Side-chain swaps in a nanobody directed at a Desulfitibacter Toprim domain-containing protein

The starting design was a 113-residue nanobody (VHH) that lay across helices and neighboring loops of a Toprim domain-containing protein from Desulfitibacter. All structures and binding effects described here were computed, and none was measured.

Target sequence: MKKILVAVDGSDAAQKAAERALELAKALSAKITVISVAVPAPAPIHWSGTHFYYDELLERQKKQAKDLLESYKSFYEKENIQIEMIAKEGDPAEEICQAANSGDYYMVIMGSKGLTGIKRALIGSVANYVVQSCKSPVLVVK

Starting nanobody: DVQLVESGGGLVQPGGSLRLSCAASESIERIIQLAWYRQGPGEQRELVAVILLSGSTNYADSVKGRFTISRDNAKNMVYLLMSNLRPEDTAVYYCNRYNGVPWGQGTQVTVSS

Backbone model:
């Protein structure tokens, strides 16, 4: 069974990527692996109570990432697609490529821009890096 | 493209309540994140509330505890229940997919005595 890796961050571009991946998974009888990469919050700038607030911010980010992945799980399960989920923390471009290169994926699907993408710019930095660095075929959905 | 049409705005006194509606042209059952935004006079458009397909919600600090976003996937509707309204809540309110385009016409909310 073919596997498709879909990289998501909750953006509109990721929504379009997830929809295109659904169409391809149905056509190929493939299963979907959804990867989400949370970028760690920057450390607080002042010292007192710093590690407590930082831990709280990290836990909030983990919960938001988990909630996002659960929404994508519901999206695919309603369509009877076999799904797996990967939650990572770190640099999105590196983590996506590591997951893609360590698995036997038929292709990687992602949006052209993420949450921070410039509206009039071409392709976002994460997508550009993944296209250049991943060994699997990459489909960038605009 | 799904089209989202806002309604339910109006003139309301401070402390009042208002429920905004957003009707989608297509099923929203597959839309991961839906959101309400607002744009006050001379202001940039800002995110007000987000609701995920999972049911999880997030709110701007300025509206926490006063506004409630909800979605009814069966009716293809998104709602924003606004309570304890303040003059600074005066804005055109927009419904969209999170960071989606294009924008609809919006619905005007005016809070004044």
């Amino acid at each position: 069974m073919k596997k498709i890796l879909v990289a998501v961050d909750g953006s509109d571009a990721a929504q379009k990527a997830a929809e295109r991946a659904l169409e391809l998974a149905k056509a190929l009888s493939a299963k979907i692996t959804v990867i989400s990469v949370a970028v760690p919050a920057p450390a607080p700038i002042h010292w007192s109570g710093t590690h407590f607030y930082y831990d709280e911010l990290l836990e909030r980010q983990k919960k938001q990432a988990k909630d996002l992945l659960e929404s994508y799980k519901s999206f695919y399960e309603k369509e009877n697609i076999q799904i797996e989920m990967i939650a990572k923390e770190g640099d999105p471009a590196e983590e996506i490529c590591q997951a893609a290169n360590s698995g036997d994926y038929y292709m990687v699907i992602m949006g052209s821009k993420g949450l921070t993408g410039i509206k009039r710019a071409l392709i976002g930095s994460v997508a550009n890096y993944v296209v250049q660095s991943c060994k699997s075929p990459v489909l960038v959905v605009k | 493209d799904v089209q989202l049409v806002e309604s339910g705005g109006g003139l309301v006194q401070p402390g009042g309540s208002l429920r905004l509606s957003c009707a989608a042209s297509e099923s929203i059952e597959r839309i991961i994140q839906l959101a309400w935004y607002r744009q006050g006079p001379g202001e940039q458009r800002e995110l007000v509330a987000v609701i995920l397909l999972s049911g999880s919600t997030n709110y701007a600090d300025s509206v926490k505890g006063r506004f409630t976003i909800s979605r009814d996937n069966a009716k293809n509707m998104v709602y924003l229940l606004m309570s304890n309204l303040r003059p600074e809540d005066t804005a055109v309110y927009y419904c969209n997919r999170y960071n989606g385009v294009p924008w609809g016409q919006g619905t005007q909310v005016t809070v004044s005595s």

Numbering is sequential along each chain, not by an antibody scheme, and residues belong to the nanobody unless marked as the target's. In CDR1, R30 and I32 covered target F75 and hydrogen-bonded through their backbones to target Q15. CDR2 ran along target D67, L68, S71 and F75. In CDR3, R97 formed a salt bridge with target D12. Each mutant was made from, and compared with, the best design so far, called the incumbent.

N99S shortened a CDR3 residue that only grazed target D12 and L115. The mutant was predicted to bind more loosely than the incumbent. It could not be placed reliably on the target, and the faint original contacts did not explain why.

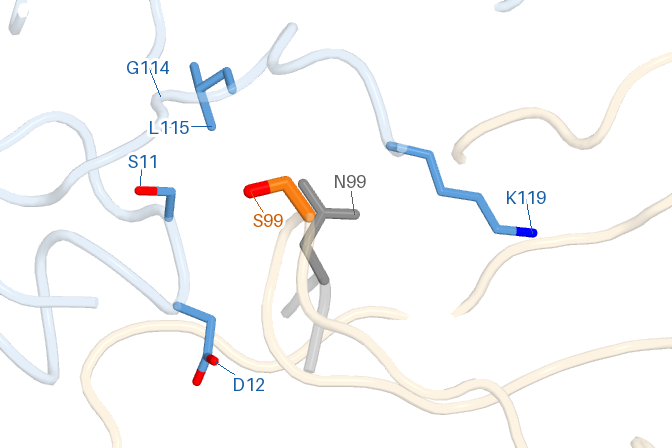
N99S near target D12 and L115, with the old side chain gray, the new one orange and target residues blue. In every panel, a dashed line is a polar contact in that particular model; some don't hold up in repeat predictions, and the text doesn't count them.

I32L and S54L were tried together. I32 had nestled among target Q15, S71, Y72 and F75, while S54 in CDR2 hydrogen-bonded to target S71. Computed affinity stood below the incumbent's. No dependable pose emerged; either the reshaped hydrophobic side chain or the lost hydroxyl could have been responsible.

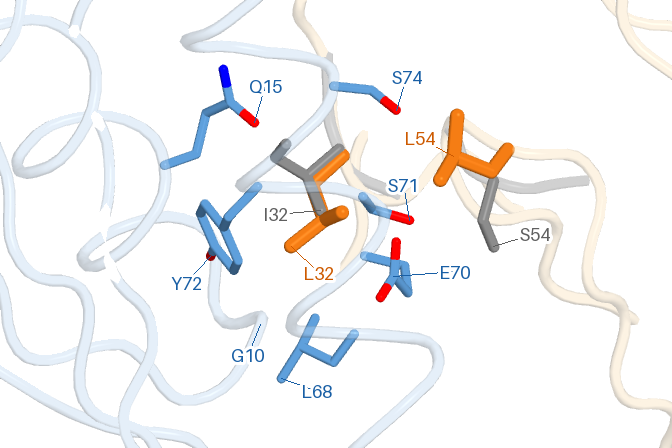
I32L and S54L laid onto the earlier pose, near target Q15, S71 and Y72.

S54P replaced the same serine, which bonded to target S71 through both backbone and side chain. Modelled with the target, this mutant seemed a weaker binder. Its placement was uncertain. Proline has neither a hydroxyl nor a backbone NH, so it probably could not sustain those bonds.

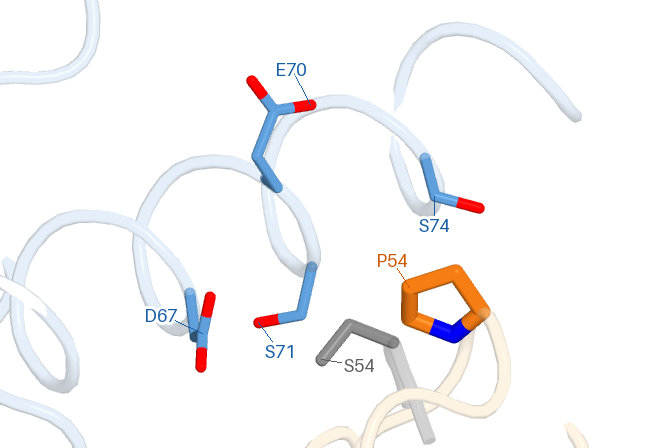
S54P beside target D67, E70 and S71.

R30N exchanged an arginine that rested on target F75 and paired with target E79, though near the like charge of target K26. The predicted effect on binding was unfavorable. The model settled on no clear pose, perhaps because asparagine is too short and polar to cover the phenylalanine.

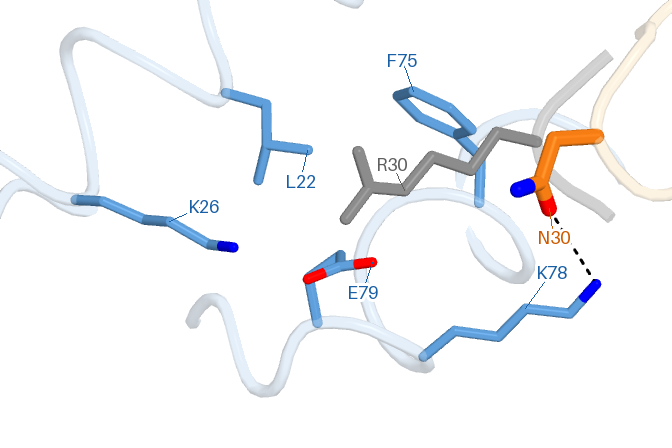
R30N near target K26, F75 and E79.

Y98G removed a CDR3 aromatic ring that leaned on target L115. Following the swap, the nanobody was predicted to bind far more strongly. G98 made a backbone-to-backbone hydrogen bond with target D12, although Q33 lost its bond to the backbone of target G10. Glycine's small size and flexibility plausibly let the loop approach more closely. This mutant became the incumbent.

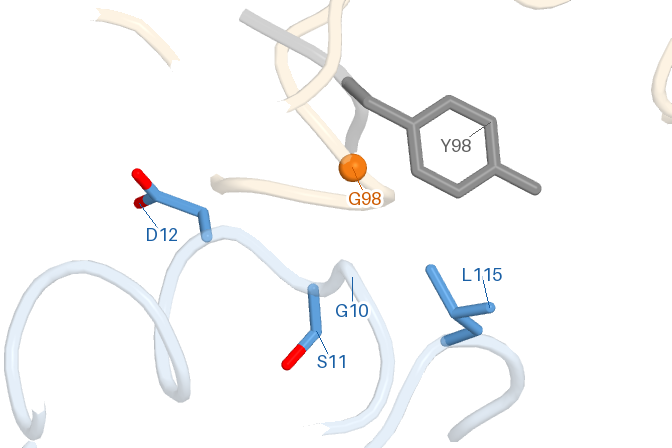
Y98G near target G10, D12 and L115.

Q33R and S56G altered a CDR1 glutamine touching target G10 and a CDR2 serine hydrogen-bonded to target D67. Next to the incumbent, the mutant was expected to bind better. R33 reached target L115, while G56 only brushed target D67, whose backbone now bonded to S54. V101 met target D12, but the G98 bond to that residue was lost. Longer reach at 33 or extra room at 56 may have helped; their shares could not be separated. Both swaps were carried forward.

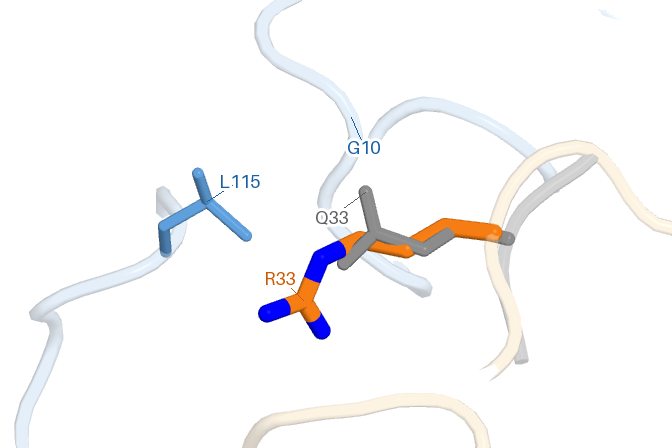
Q33R near target G10 and L115.

R33Q and L53Q took the arginine off target L115 and replaced a CDR2 leucine lying against target S71 and F75. Predicted binding was much looser, and no reliable pose was found. A polar amide may suit the phenylalanine surface poorly, but the reversal at 33 could also have contributed.

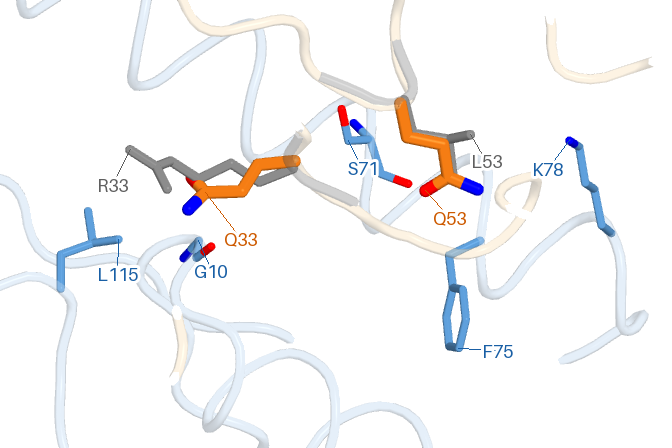
L53Q and R33Q laid onto the earlier pose, near target S71, F75 and L115.

I31N changed a CDR1 residue in only marginal contact with target Q15. Modelled affinity fell below the incumbent's. N31 remained just as peripheral, while neighboring I32 lost its packing against target Q15. The isoleucine may have helped shape the loop, though the contacts left the cause unclear.

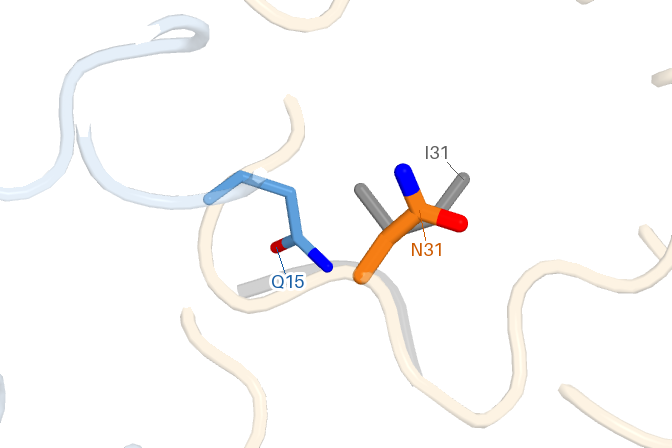
I31N beside target Q15.

R30L replaced the arginine, which in this incumbent touched target F75 and bonded through its backbone to target Q15. In the modelled complex, the mutant seemed about as good a binder. L30 kept both interactions and added target K78; L53 gained target S74, and I32 packed less against target Q15. Leucine apparently substituted for arginine's aliphatic stem, which suggested that the charge was dispensable here. The incumbent was retained.

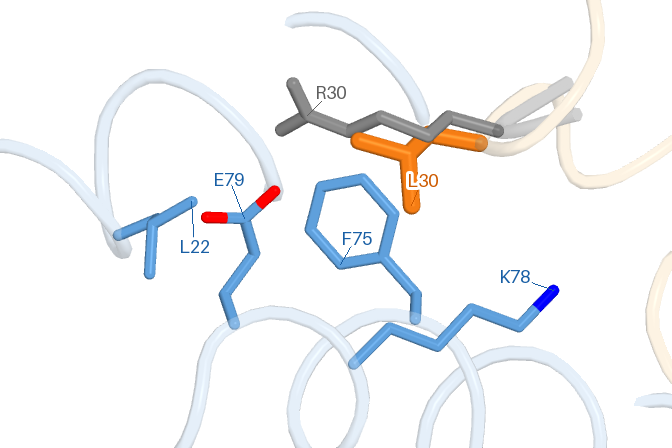
R30L near target F75, K78 and E79.

S54T added a methyl group to the serine that bonded to target S71 and the backbone of target D67 and touched target E70. The computed effect was favorable. T54 kept the bonds to target S71 but gave up the other contacts. Elsewhere, framework D1 paired with target K16, R97 lay against target Q15, and G98 regained its bond to target D12, while I32 and V101 lost some packing. Threonine may have steadied the loop while preserving the hydroxyl. The swap joined the incumbent.

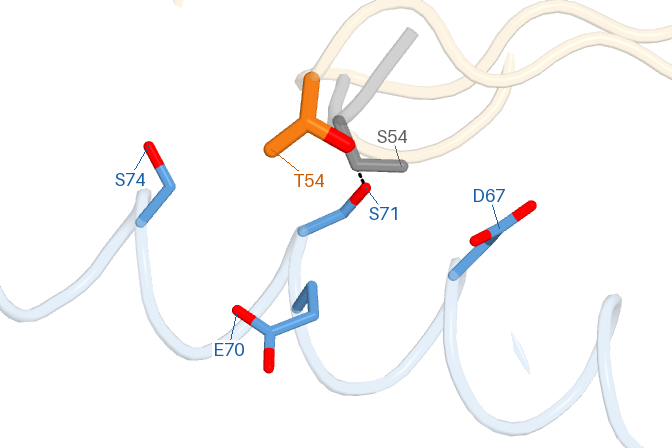
S54T beside target D67, E70 and S71.

E29D shortened a CDR1 acid that scarcely reached target K78. Afterwards the nanobody was predicted to bind about as strongly as before. D29 gained a backbone hydrogen bond to that lysine, evidently worth little at the edge of the interface, and the swap was not kept.

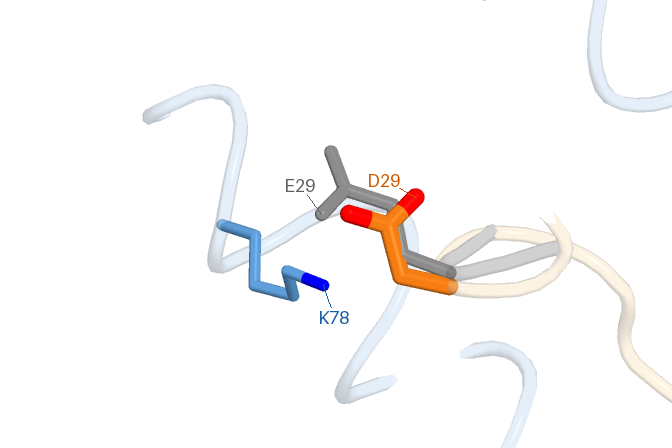
E29D beside target K78.

L53A trimmed the leucine that contacted target F75 and S71 and bonded through its backbone to the latter. Compared with the incumbent, the mutant was expected to bind far worse. A53 left target F75 and hardly met target S71, and T54 lost its backbone bond there. The leucine's bulk probably both covered the aromatic ring and held CDR2 in position.

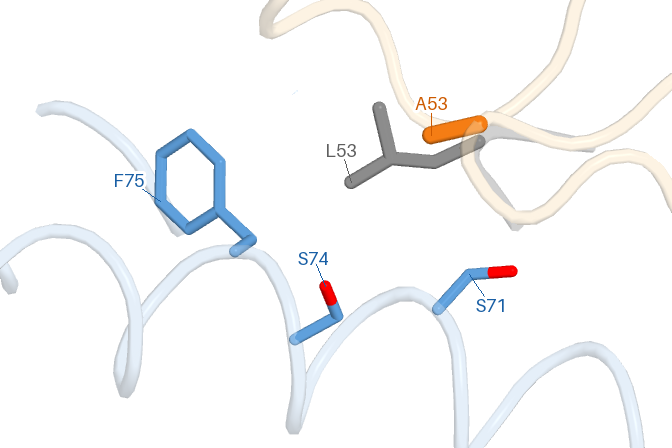
L53A near target S71, S74 and F75.

R30Y put an aromatic ring in place of the arginine, which lay on target F75 and again formed a salt bridge with target E79. Binding was predicted to be much looser. Y30 contacted target F75 and K78 and hydrogen-bonded to target E79, but across the interface D1, R97 and G98 lost contacts with target K16, Q15 and D12, respectively. Since uncharged leucine had been tolerated, the rigid ring may have hurt by shifting the whole nanobody.

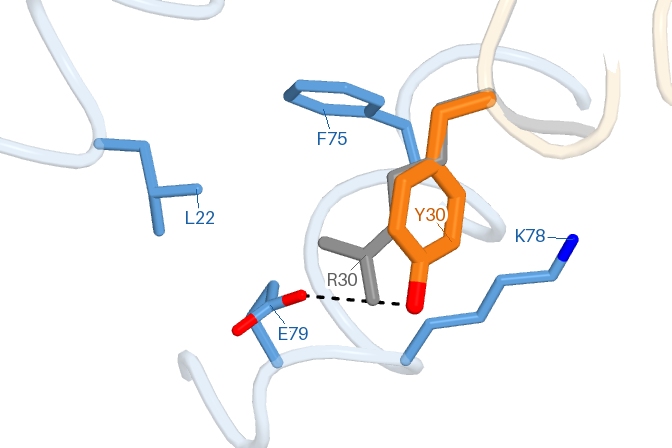
R30Y near target F75, K78 and E79.

I31S and R97N changed the isoleucine skimming target Q15 and the arginine that paired with target D12 and touched target Q15, close to the like charge of target K16. Computed affinity stood far below the incumbent's, with no trustworthy pose. Losing the salt bridge was a plausible cause, but a polar residue at 31 had already fared poorly on its own.

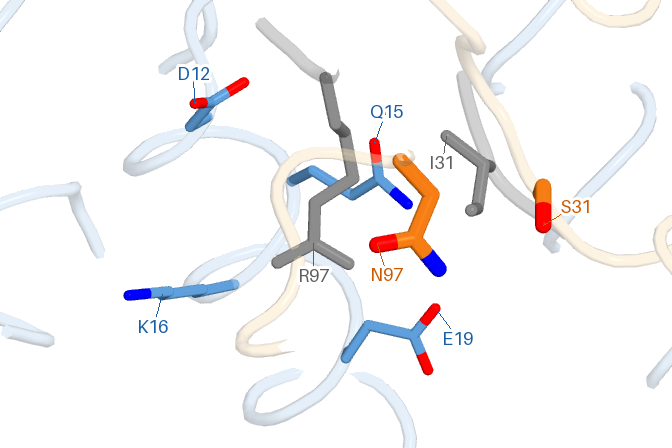
R97N and I31S near target D12, Q15 and K16.

T54L and V101L replaced the threonine bonded to target S71 and a CDR3 valine with no persistent target contact. The modelled mutant appeared to be a much weaker binder. L54 spread over target E70, S71 and S74, and L101 reached target D12. However, the hydroxyl bond disappeared, along with L53's backbone bond to target S71 and the D1 salt bridge. Added bulk seemingly failed to replace polar contacts, though neither swap was isolated.

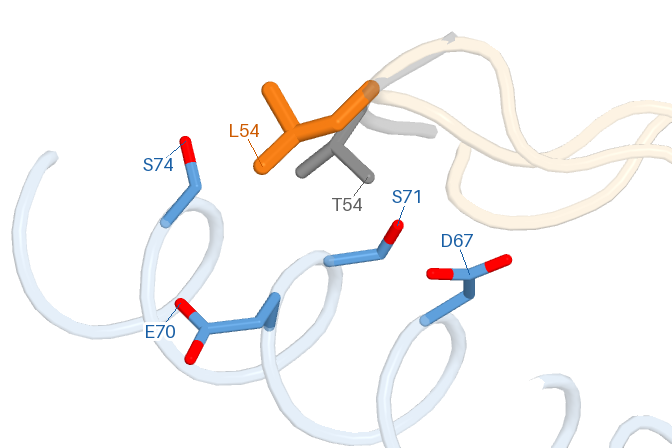
T54L beside target E70, S71 and S74.

G98V added a branched side chain where the backbone bonded to that of target D12. The predicted effect was strongly unfavorable. The mutant had no well-defined pose, consistent with valine crowding a close approach or restricting the loop's shape.

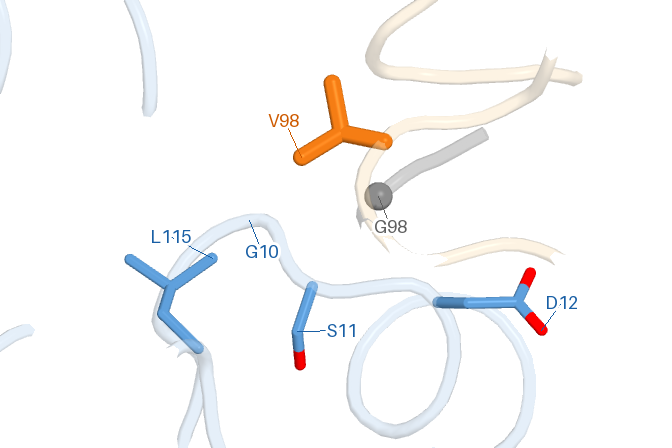
G98V near target S11, D12 and L115.

G98E placed an acid at the same glycine next to target D12. Following this swap, the nanobody was expected to bind far more weakly. E98 touched target D12 and L115 and bonded to the aspartate's backbone, but the backbone-to-backbone bond was gone, as were N99's bond to target L115 and the D1 salt bridge. Charge repulsion may have contributed, but the results with tyrosine and valine pointed to a general preference for glycine.

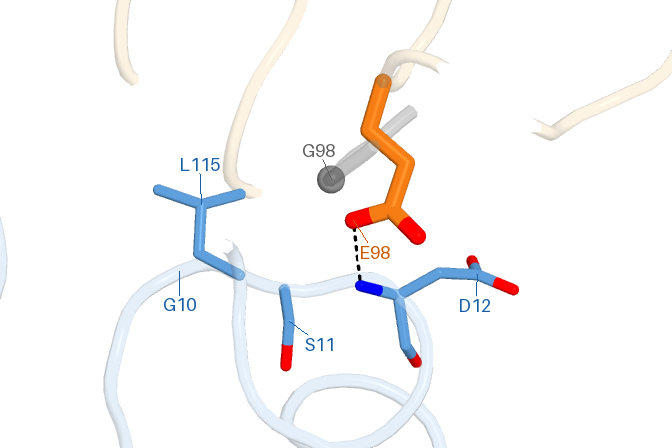
G98E near target S11, D12 and L115.

The best design overall carried Q33R, S54T, S56G and Y98G. It had a confidently modelled interface and was predicted to bind far better than the start.

Final nanobody: DVQLVESGGGLVQPGGSLRLSCAASESIERIIRLAWYRQGPGEQRELVAVILLTGGTNYADSVKGRFTISRDNAKNMVYLLMSNLRPEDTAVYYCNRGNGVPWGQGTQVTVSS

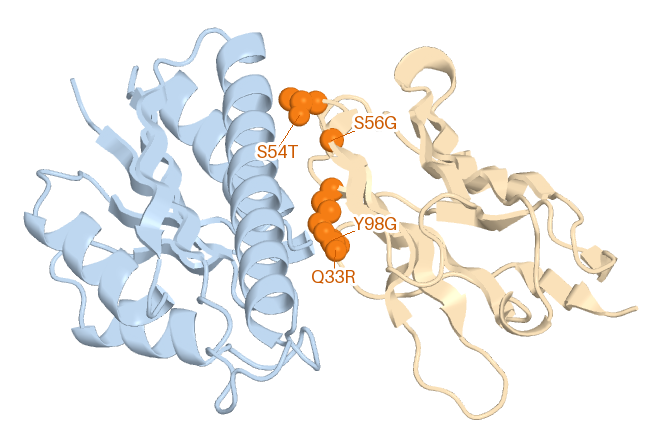
The final complex, with the target pale blue, the nanobody pale orange and side chains that differ from the start as orange spheres.

The predictions favored aliphatic cover for target F75, supplied by I32, L53 and arginine or leucine at 30, and a small hydroxyl side chain at 54, preferably threonine, facing target S71. At target D12 they favored glycine at 98 for a close backbone approach, alongside the R97 salt bridge, with R33 and N99 against target L115. Support for R33 and G56 came only as a pair, and I32 and R97 were never changed alone. The predictions argued against larger residues at 98, proline or leucine at 54, small or polar residues at 53, asparagine or tyrosine at 30, polar residues at 31 and serine at 99. Extra local contacts were no advantage when hydrogen bonds and salt bridges elsewhere were lost.